# Nanobody substitutions against a DUF3991 domain-containing protein

The target, a DUF3991 domain-containing protein from Pseudomonadota (possibly one domain of it): MVARRLRISFSTSTLTRLRQMPACDTLALLATYLKPDPTYRPVKDDRSARWHLSTGRGEFEIVTTGSKWYDTRAKRGGGGAIDLAMYLLDLSFVDAVKFLMRKVERHGADHPQGIAANRR

The starting binder, a nanobody (VHH): QVQLVETGGGLVQPGGSLRLSCAASGFTGIFDGAGWARQVPGKGLEWVSRITRFGITYYQDSVKGRFTISRDNAKSTVYLQMNSLKPEDTAVYYCAKENIDGNIVDILWGQGTQVTVSS

This is the structural model for those sequences.
Amino acid sequence: MVARRLRISFSTSTLTRLRQMPACDTLALLATYLKPDPTYRPVKDDRSARWHLSTGRGEFEIVTTGSKWYDTRAKRGGGGAIDLAMYLLDLSFVDAVKFLMRKVERHGADHPQGIAANRR
Amino acid sequence: QVQLVETGGGLVQPGGSLRLSCAASGFTGIFDGAGWARQVPGKGLEWVSRITRFGITYYQDSVKGRFTISRDNAKSTVYLQMNSLKPEDTAVYYCAKENIDGNIVDILWGQGTQVTVSS
């Protein structure tokens, strides 16, 4: 017998941090292959960039602007890292949040306790 | 309080068709993800089909080509069109939905609807 309802609560600060991640940084965490398109010239926002990338779901052409992203071929976009992980990796919301939290924590763990910028 | 209600089950002969519906009561928004699972008597729960908020669909190999999942976001309803039904499709079918409200995620399951495929 399956439960009729399961409620999961994430901290508001965690979700806010994930949703504010630059989309280009998020692509770097998600893609198996990622390359900028040097021929792209932004029209409305100078921060926009176009990327060609692959994941297990296939190949994509994504325009990023701050935290926002847009798949130019599928004509579908979103407003943050959680939506992007759900889209590119075909994850549920819960699994996307968990995936991104692990990636961010692993990235932070690659910097030892007390790390200074000169340890690069 | 949001609850999921499955409808459309029943008795059908092999080769027949049924269309299951899963509607949310007490909710008018858009679910982020939805799917169907089934439980054959004496066996565990197995997933059948899933649909993402982006409309991407997945099917268990045994139903691929015969079953079609779809969603109507305006009605907060998910459907499972089941064609070419076989006796091994006999099960209680449950729908599940993921509802996101800010930082709270609800994963909701229905009470199930019986599908019986028999002569």
């Amino acid at each position: 017998m399956v439960a009729r309802r399961l409620r999961i609560s994430f901290s508001t600060s965690t979700l806010t941090r994930l949703r504010q991640m630059p989309a280009c940084d998020t692509l770097a965490l998600l893609a198996t292959y990622l390359k900028p398109d040097p021929t792209y010239r932004p029209v409305k926002d100078d921060r926009s960039a176009r990327w060609h990338l692959s994941t297990g779901r296939g190949e994509f052409e994504i325009v990023t602007t701050g935290s926002k992203w847009y798949d130019t071929r599928a004509k579908r976009g979103g407003g943050g890292a959680i939506d992007l992980a759900m889209y590119l990796l075909d994850l549920s919301f819960v699994d996307a949040v968990k995936f991104l939290m692990r990636k961010v924590e692993r990235h932070g763990a690659d910097h030892p306790q007390g790390i200074a910028a000169n340890r690069r | 309080q949001v609850q999921l209600v499955e409808t459309g089950g029943g008795l059908v002969q092999p080769g027949g068709s049924l269309r299951l519906s899963c509607a949310a009561s007490g909710f008018t928004g858009i679910f982020d993800g939805a799917g169907w699972a089934r439980q054959v008597p004496g066996k565990g729960l197995e997933w059948v089909s899933r649909i993402t908020r982006f409309g991407i669909t997945y099917y268990q190999d045994s139903v691929k080509g015969r079953f079609t999942i779809s969603r109507d976001n305006a009605k907060s309803t998910v459907y499972l069109q089941m064609n070419s039904l076989k006796p091994e499709d006999t099960a209680v079918y449950y729908c599940a939905k993921e509802n996101i409200d800010g930082n709270i995620v609800d994963i909701l399951w229905g009470q199930g609807t019986q599908v019986t495929v028999s002569s």

The target site includes an N-terminal stretch, M1 to F10, with a strand from R4 to S9. It also takes in strand residue R76, loop residue D90 and helical residues D83, M86, Y87, F93 and V94. Numbering is sequential along each chain and follows no antibody scheme. Every structure and binding effect described here is computed, not measured.

Each mutant is built from and compared with the current lead, initially the starting nanobody.

## 1. E98F

Problem: The starting binder cannot be placed reliably on the target, so the contacts of its CDR3 residue E98 are unknown. What does phenylalanine do here?

Solution: The mutant is predicted to bind worse and is set aside. Its placement is also uncertain, so no contacts explain the result.

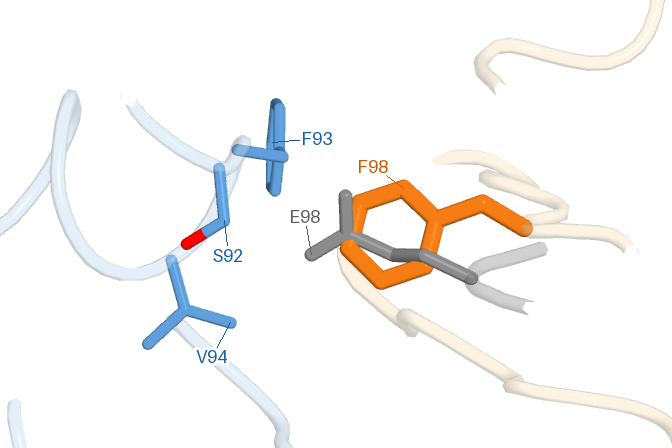
E98F beside target S92, F93 and V94, with the old side chain gray, the new one orange and target residues blue. These views use one predicted model apiece and draw its polar contacts as dashes; some don't hold up in repeat predictions, and the text doesn't count them.

## 2. T52D/R53Y

Problem: Binder T52 and R53, in CDR2, have no established partners. How does this more negative, more aromatic pair fare?

Solution: It is a poorer predicted binder. There is still no dependable pose, and neither substitution can be singled out.

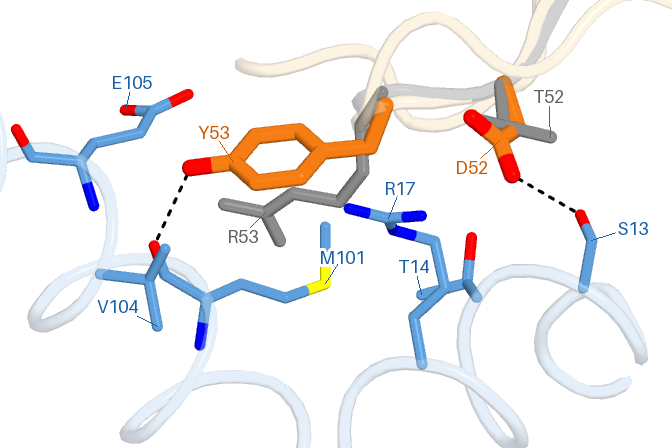
T52D/R53Y near target S13, T14, R17 and E105, with the old binder overlaid on the new pose.

## 3. T52S/V105L

Problem: With their contacts unknown, what follows from trimming binder T52 in CDR2 and lengthening V105 in CDR3?

Solution: The pair is expected to hurt. The binding geometry remains unresolved, and the reason with it.

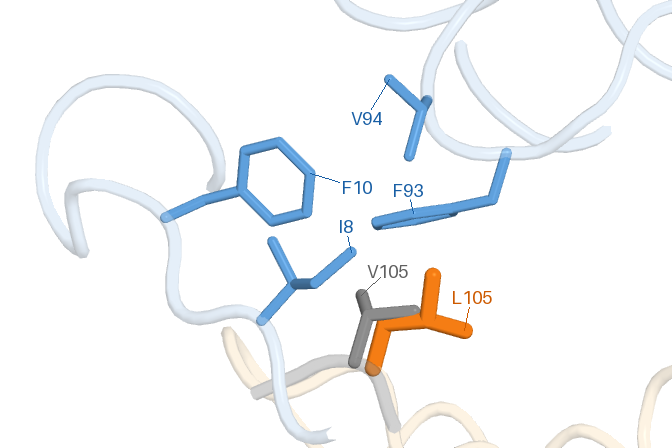
V105L among target I8, F10, F93 and V94.

## 4. T52N/I104G

Problem: Binder T52 becomes an amide, and I104 in CDR3 loses its side chain. Neither has known contacts. What is the effect?

Solution: This mutant is predicted to bind better and becomes the current lead. It has a credible pose, with N52 grazing target M86 and D90, and G104 lying lightly against target R7, I8, S9 and F93. Glycine may let CDR3 settle beside the target strand, though either substitution could be responsible.

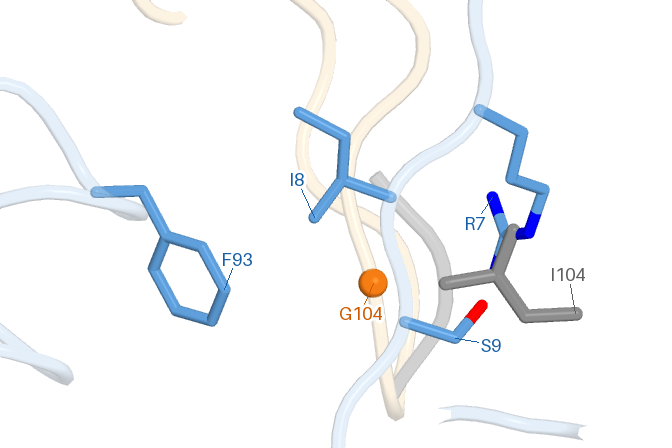
I104G beside target R7, I8, S9 and F93.

## 5. E98G

Problem: In the current lead, E98 only brushes target S92 and F93. What happens when its side chain is removed?

Solution: The substitution is expected to help and is carried forward. G98 makes no lasting target contact, but the interface shifts. Binder D32 now packs against target F93 and hydrogen-bonds to its backbone, while binder R53 rests on target M86. Binder F54, I56 and I100 lose packing against target D83, R57 and M86, respectively. Since phenylalanine fares poorly here, a small residue may give neighboring loops room to settle.

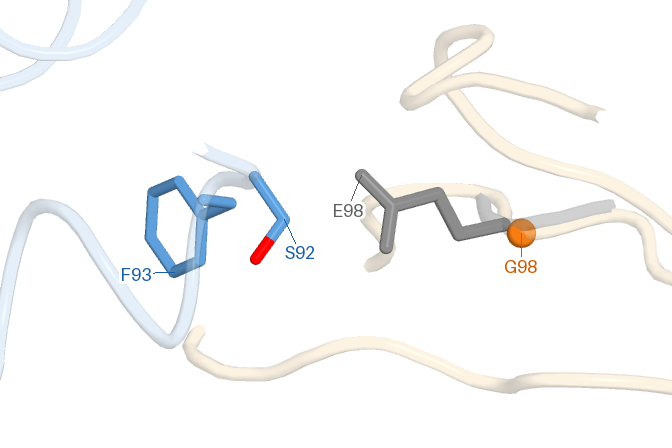
E98G near target S92 and F93.

## 6. D32M/N103G

Problem: Binder D32, in CDR1, lies against target F93 and hydrogen-bonds to its backbone. Binder N103, in CDR3, bonds to the backbone of target F10 through both main chain and side chain. How do methionine and glycine compare?

Solution: The mutant is a far poorer predicted binder and can no longer be placed reliably. Neither replacement can reproduce those side-chain hydrogen bonds, a plausible cause, although their separate costs are unknown.

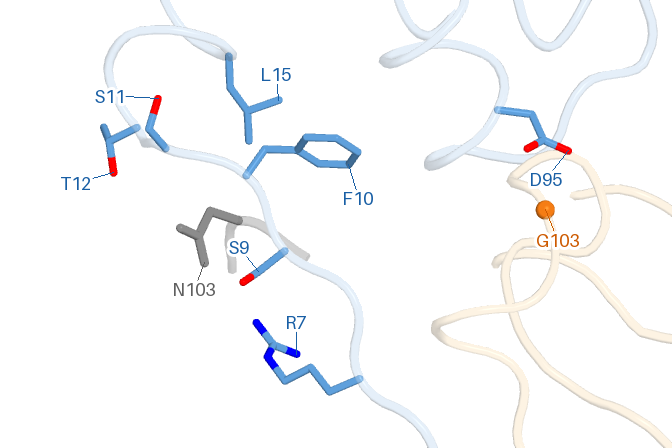
N103G overlaid on the current lead's pose, near target R7, S9, F10 and L15.

## 7. V105Y

Problem: Binder V105 pairs its backbone with target I8 and nestles against target F93 and V94. What does a large aromatic side chain do?

Solution: It is predicted to bind far worse. Y105 keeps the same contacts, while binder D32 loses its packing against target F93 and binder D106 gains packing against target R5. Tyrosine may crowd the area around F93, but the contacts alone do not explain so large a drop.

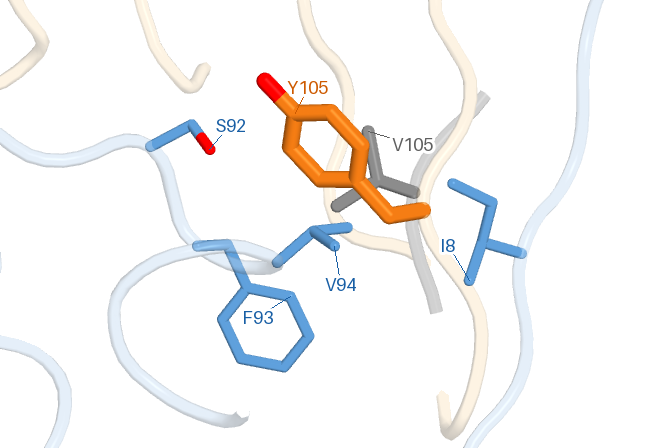
V105Y among target I8, S92, F93 and V94.

## 8. F54Y/N103F

Problem: Binder F54, in CDR2, lies against target R76, M86 and Y87, and its backbone hydrogen-bonds to R76. Binder N103 bonds to target F10. What comes of adding a hydroxyl to the first and making the second aromatic?

Solution: The pair is expected to hurt greatly, and no trustworthy pose remains. Phenylalanine cannot supply asparagine's side-chain hydrogen bond, but both substitutions may contribute.

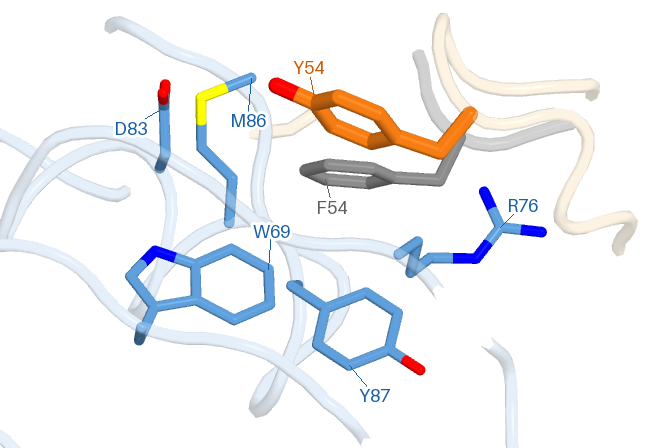
F54Y overlaid on the current lead's pose, near target W69, R76, D83, M86 and Y87.

## 9. F54Y

Problem: How does tyrosine fare on its own, where binder F54 meets target R76, M86 and Y87?

Solution: It is predicted to bind worse, though less severely than with N103F, suggesting that N103F carries its own cost. Y54 still touches R76 and Y87 and gains a hydrogen bond to the backbone of target D83, but loses the M86 packing and the bond to R76. Accommodating the hydroxyl probably shifts the residue.

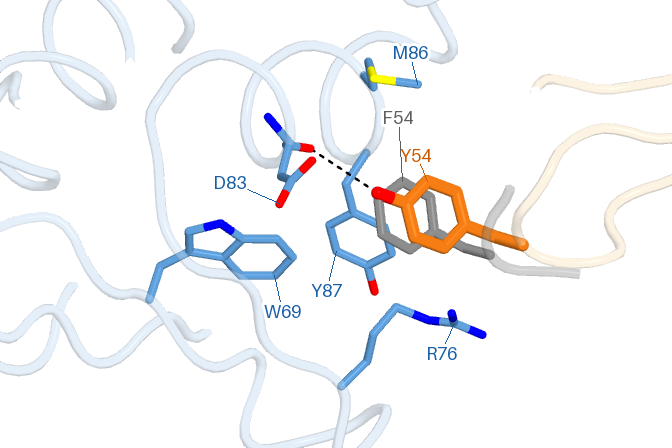
F54Y among target W69, R76, D83, M86 and Y87.

## 10. D106E/L108D

Problem: In CDR3, binder D106 forms salt bridges with target R5 and R7 and leans on R7, while binder L108 lies against R5. Do a longer acid and an additional one suit these arginines?

Solution: The mutant is predicted to bind far worse, and its placement becomes uncertain. Opposite charge is apparently not enough: aspartate's reach, leucine's nonpolar surface or both may matter.

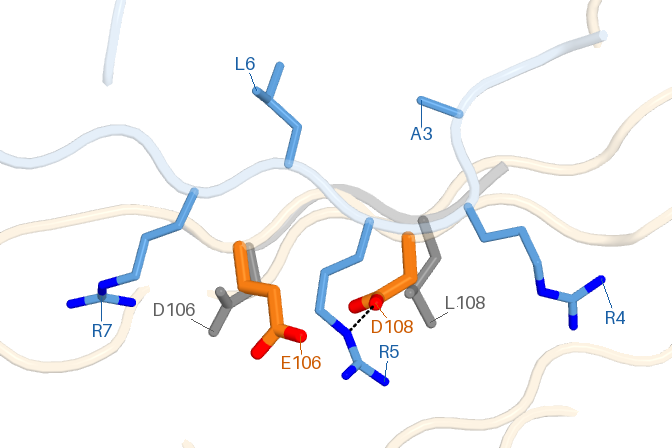
D106E/L108D along target A3, R4, R5, L6 and R7.

## 11. Y58K/D101E

Problem: Binder Y58, in CDR2, touches and hydrogen-bonds to target D90. Binder D101, in CDR3, bonds through its backbone to target R7. What do lysine and glutamate change?

Solution: This is a better predicted binder, and both substitutions join the current lead. K58 forms a salt bridge with D90, while E101 keeps the backbone bond to R7. The new charge pair is a plausible reason, but neither substitution is tested alone.

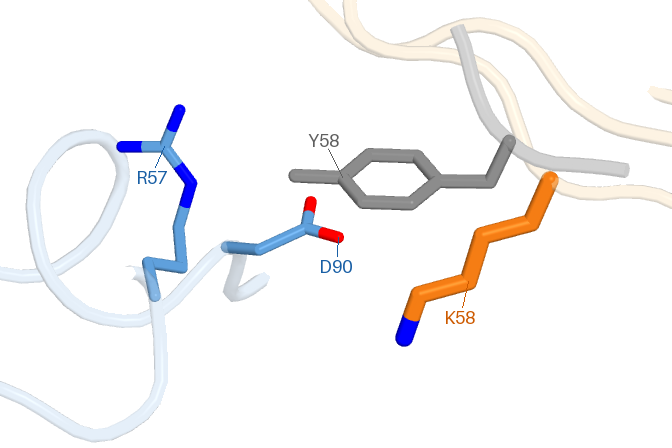
Y58K beside target R57 and D90.

## 12. N52S

Problem: Binder N52 now hydrogen-bonds to target D90. How does the shorter serine compare?

Solution: Predicted binding is about the same, and the current lead keeps N52. S52 also bonds to D90, so either small polar residue seems adequate. Elsewhere, binder I56 gains packing against D90 and binder V105 loses packing against target F93.

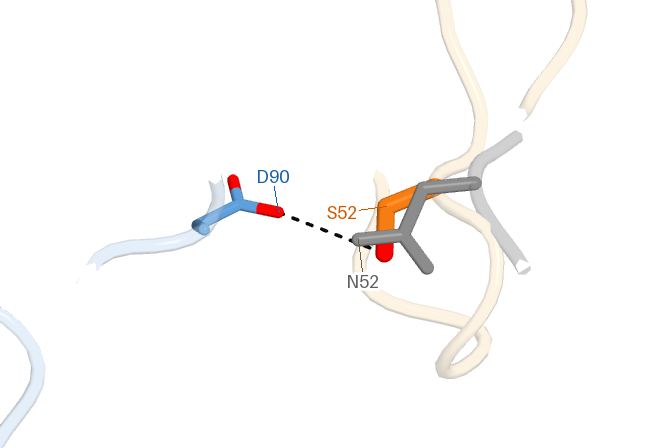
N52S beside target D90.

## 13. F54I/V105P

Problem: Binder F54 contacts target R76, M86 and Y87. Binder V105 pairs with target I8 and touches F93 and V94. What happens with two different nonpolar residues?

Solution: The result is a far poorer predicted binder with no dependable pose. Proline lacks the backbone NH used in strand pairing, and isoleucine lacks a flat ring, so either could disrupt its part of the interface.

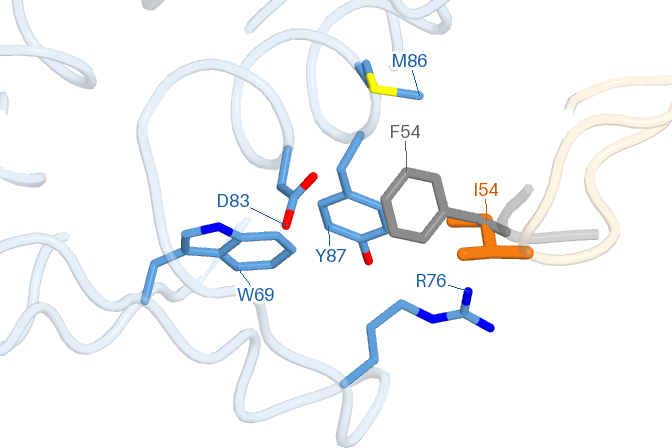
F54I overlaid on the current lead's pose, near target W69, R76, D83, M86 and Y87.

## 14. R53Q/N103L

Problem: Binder R53 forms a salt bridge with target D83 and rests on M86. Binder N103 hydrogen-bonds to target R7 and F10. How do a neutral amide and a leucine fare?

Solution: Together they are expected to hurt. Q53 keeps the M86 contact but loses the salt bridge. L103 retains backbone pairing with F10 and reaches target L15, but gives up the side-chain hydrogen bonds. The added packing apparently does not repay the lost polar contacts.

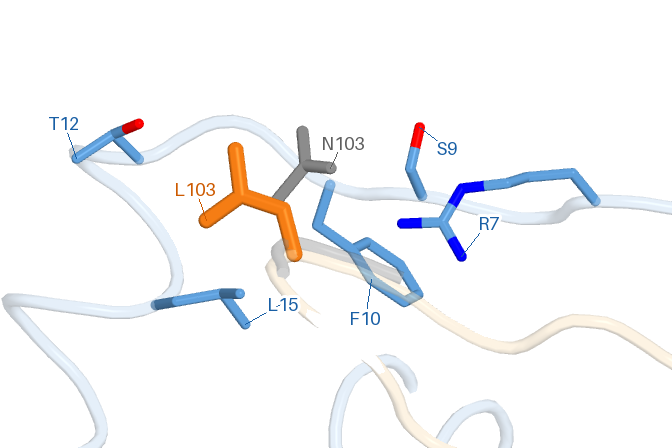
N103L among target R7, S9, F10, T12 and L15.

## 15. F54L/N103L

Problem: What if leucine replaces both binder F54, against target R76, M86 and Y87, and binder N103, bonded to target R7 and F10?

Solution: The mutant is predicted to bind far worse and cannot be positioned with confidence. The other N103L mutant keeps its pose, which hints that the ring at 54 matters, although F54L is not isolated.

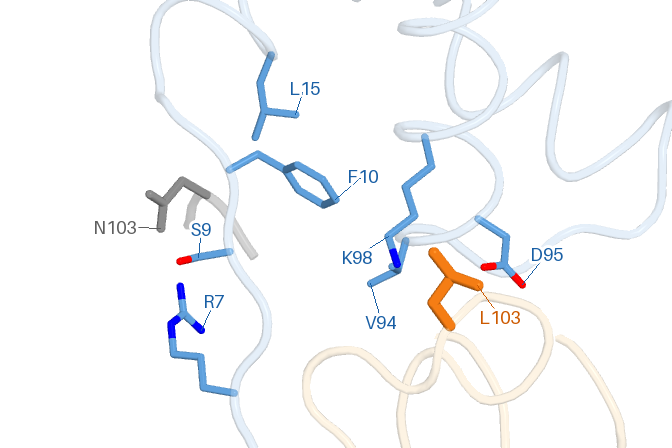
N103L overlaid on the current lead's pose, near target R7, S9, F10 and L15.

## 16. R53N/G104W

Problem: Binder R53 engages target D83 and M86, whereas binder G104 only skims target R7, I8, S9 and F93. What follows from shrinking one and enlarging the other?

Solution: This is a poorer predicted binder. W104 packs against R7, I8 and S9, and binder F54 gains contact with D83. However, N53 loses the salt bridge and scarcely reaches M86, while binder E101 and N103 lose their hydrogen bonds to R7. The missing charge, displacement of R7 by tryptophan or both may be responsible.

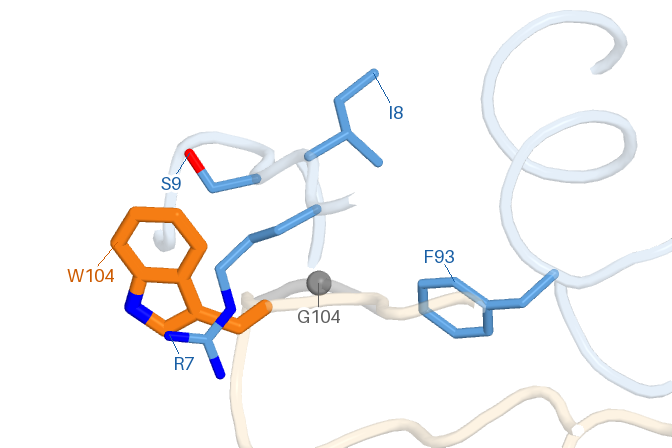
G104W beside target R7, I8, S9 and F93.

## 17. V105L

Problem: Binder V105 pairs with target I8 and sits against target F93 and V94. What does one extra carbon do by itself?

Solution: It is expected to hurt. L105 keeps the backbone bond and the V94 contact but leaves F93. That contact also disappears with N52S at no evident cost, so it is an incomplete explanation. Valine's compact, β-branched shape may suit this strand position, consistent with the tyrosine result.

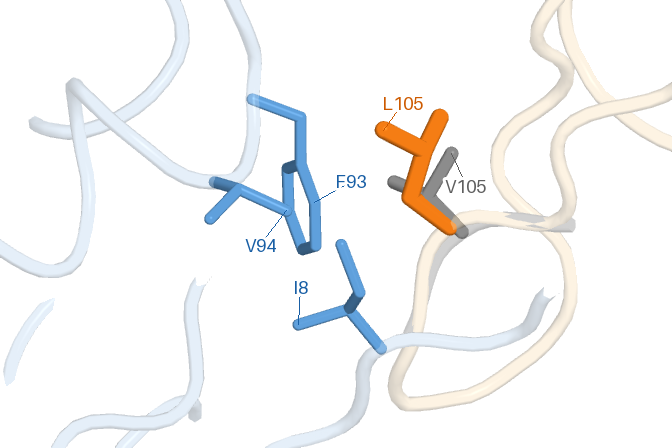
V105L among target I8, F93 and V94.

## 18. F54Y/I56T

Problem: Binder F54 meets target R76, M86 and Y87, while its CDR2 neighbor I56 just grazes target R57, Y87 and D90. What does a hydroxyl at each position do?

Solution: The mutant is predicted to bind worse. Y54 keeps its packing partners but loses the backbone bond to R76, and T56 only brushes D90. Binder W109 gains packing against target R4. The R76 bond also disappears with F54Y alone, making its loss a plausible shared cause.

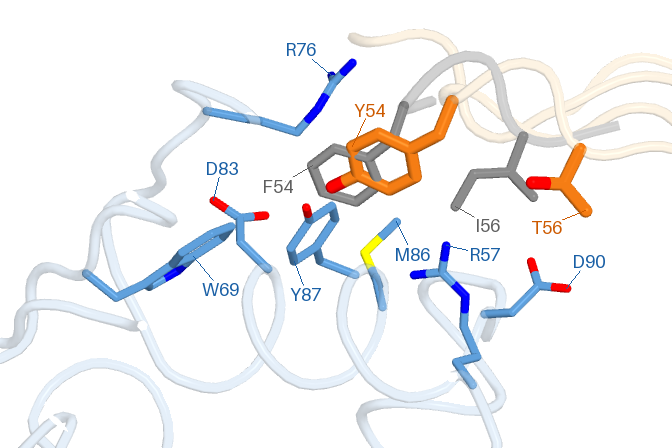
F54Y/I56T near target R57, R76, M86, Y87 and D90.

## What this target wants from a binder

The best design overall carries T52N/Y58K/E98G/D101E/I104G: QVQLVETGGGLVQPGGSLRLSCAASGFTGIFDGAGWARQVPGKGLEWVSRINRFGITKYQDSVKGRFTISRDNAKSTVYLQMNSLKPEDTAVYYCAKGNIEGNGVDILWGQGTQVTVSS

It is predicted to bind far better than the starting nanobody, with moderate confidence in the modelled interface.

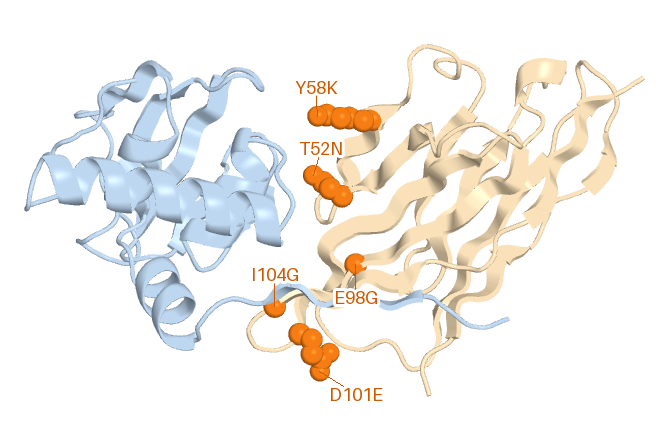
The whole final complex, with the target pale blue, the binder pale orange and side chains that differ from the start as orange spheres.

The predictions favor a binder that runs alongside the target's N-terminal strand. Binder N103, V105, I107 and framework W109 pair their backbones with target F10, I8, L6 and R4, respectively. The preferred side chains appear to be a hydrogen-bonding amide at 103, compact valine at 105, aspartate at 106 for target R7 and leucine at 108 against target R5. Binder D32 and I100 join V105 around target F93.

In CDR2, the predictions favor phenylalanine at 54 against target R76, M86 and Y87, flanked by positive charges: binder R53 for target D83, and binder R50 and K58 for target D90. Asparagine or serine at 52 adds a hydrogen bond to D90.

Glycine is favored at binder position 98 and possibly at 104. The predictions argue against leucine or tyrosine at 105 and against tyrosine at 54. On the weaker evidence of paired substitutions, they also discourage proline at 105, aliphatic residues at 54, an acid at 108 and removal of the polar contacts at 32, 53 and 103.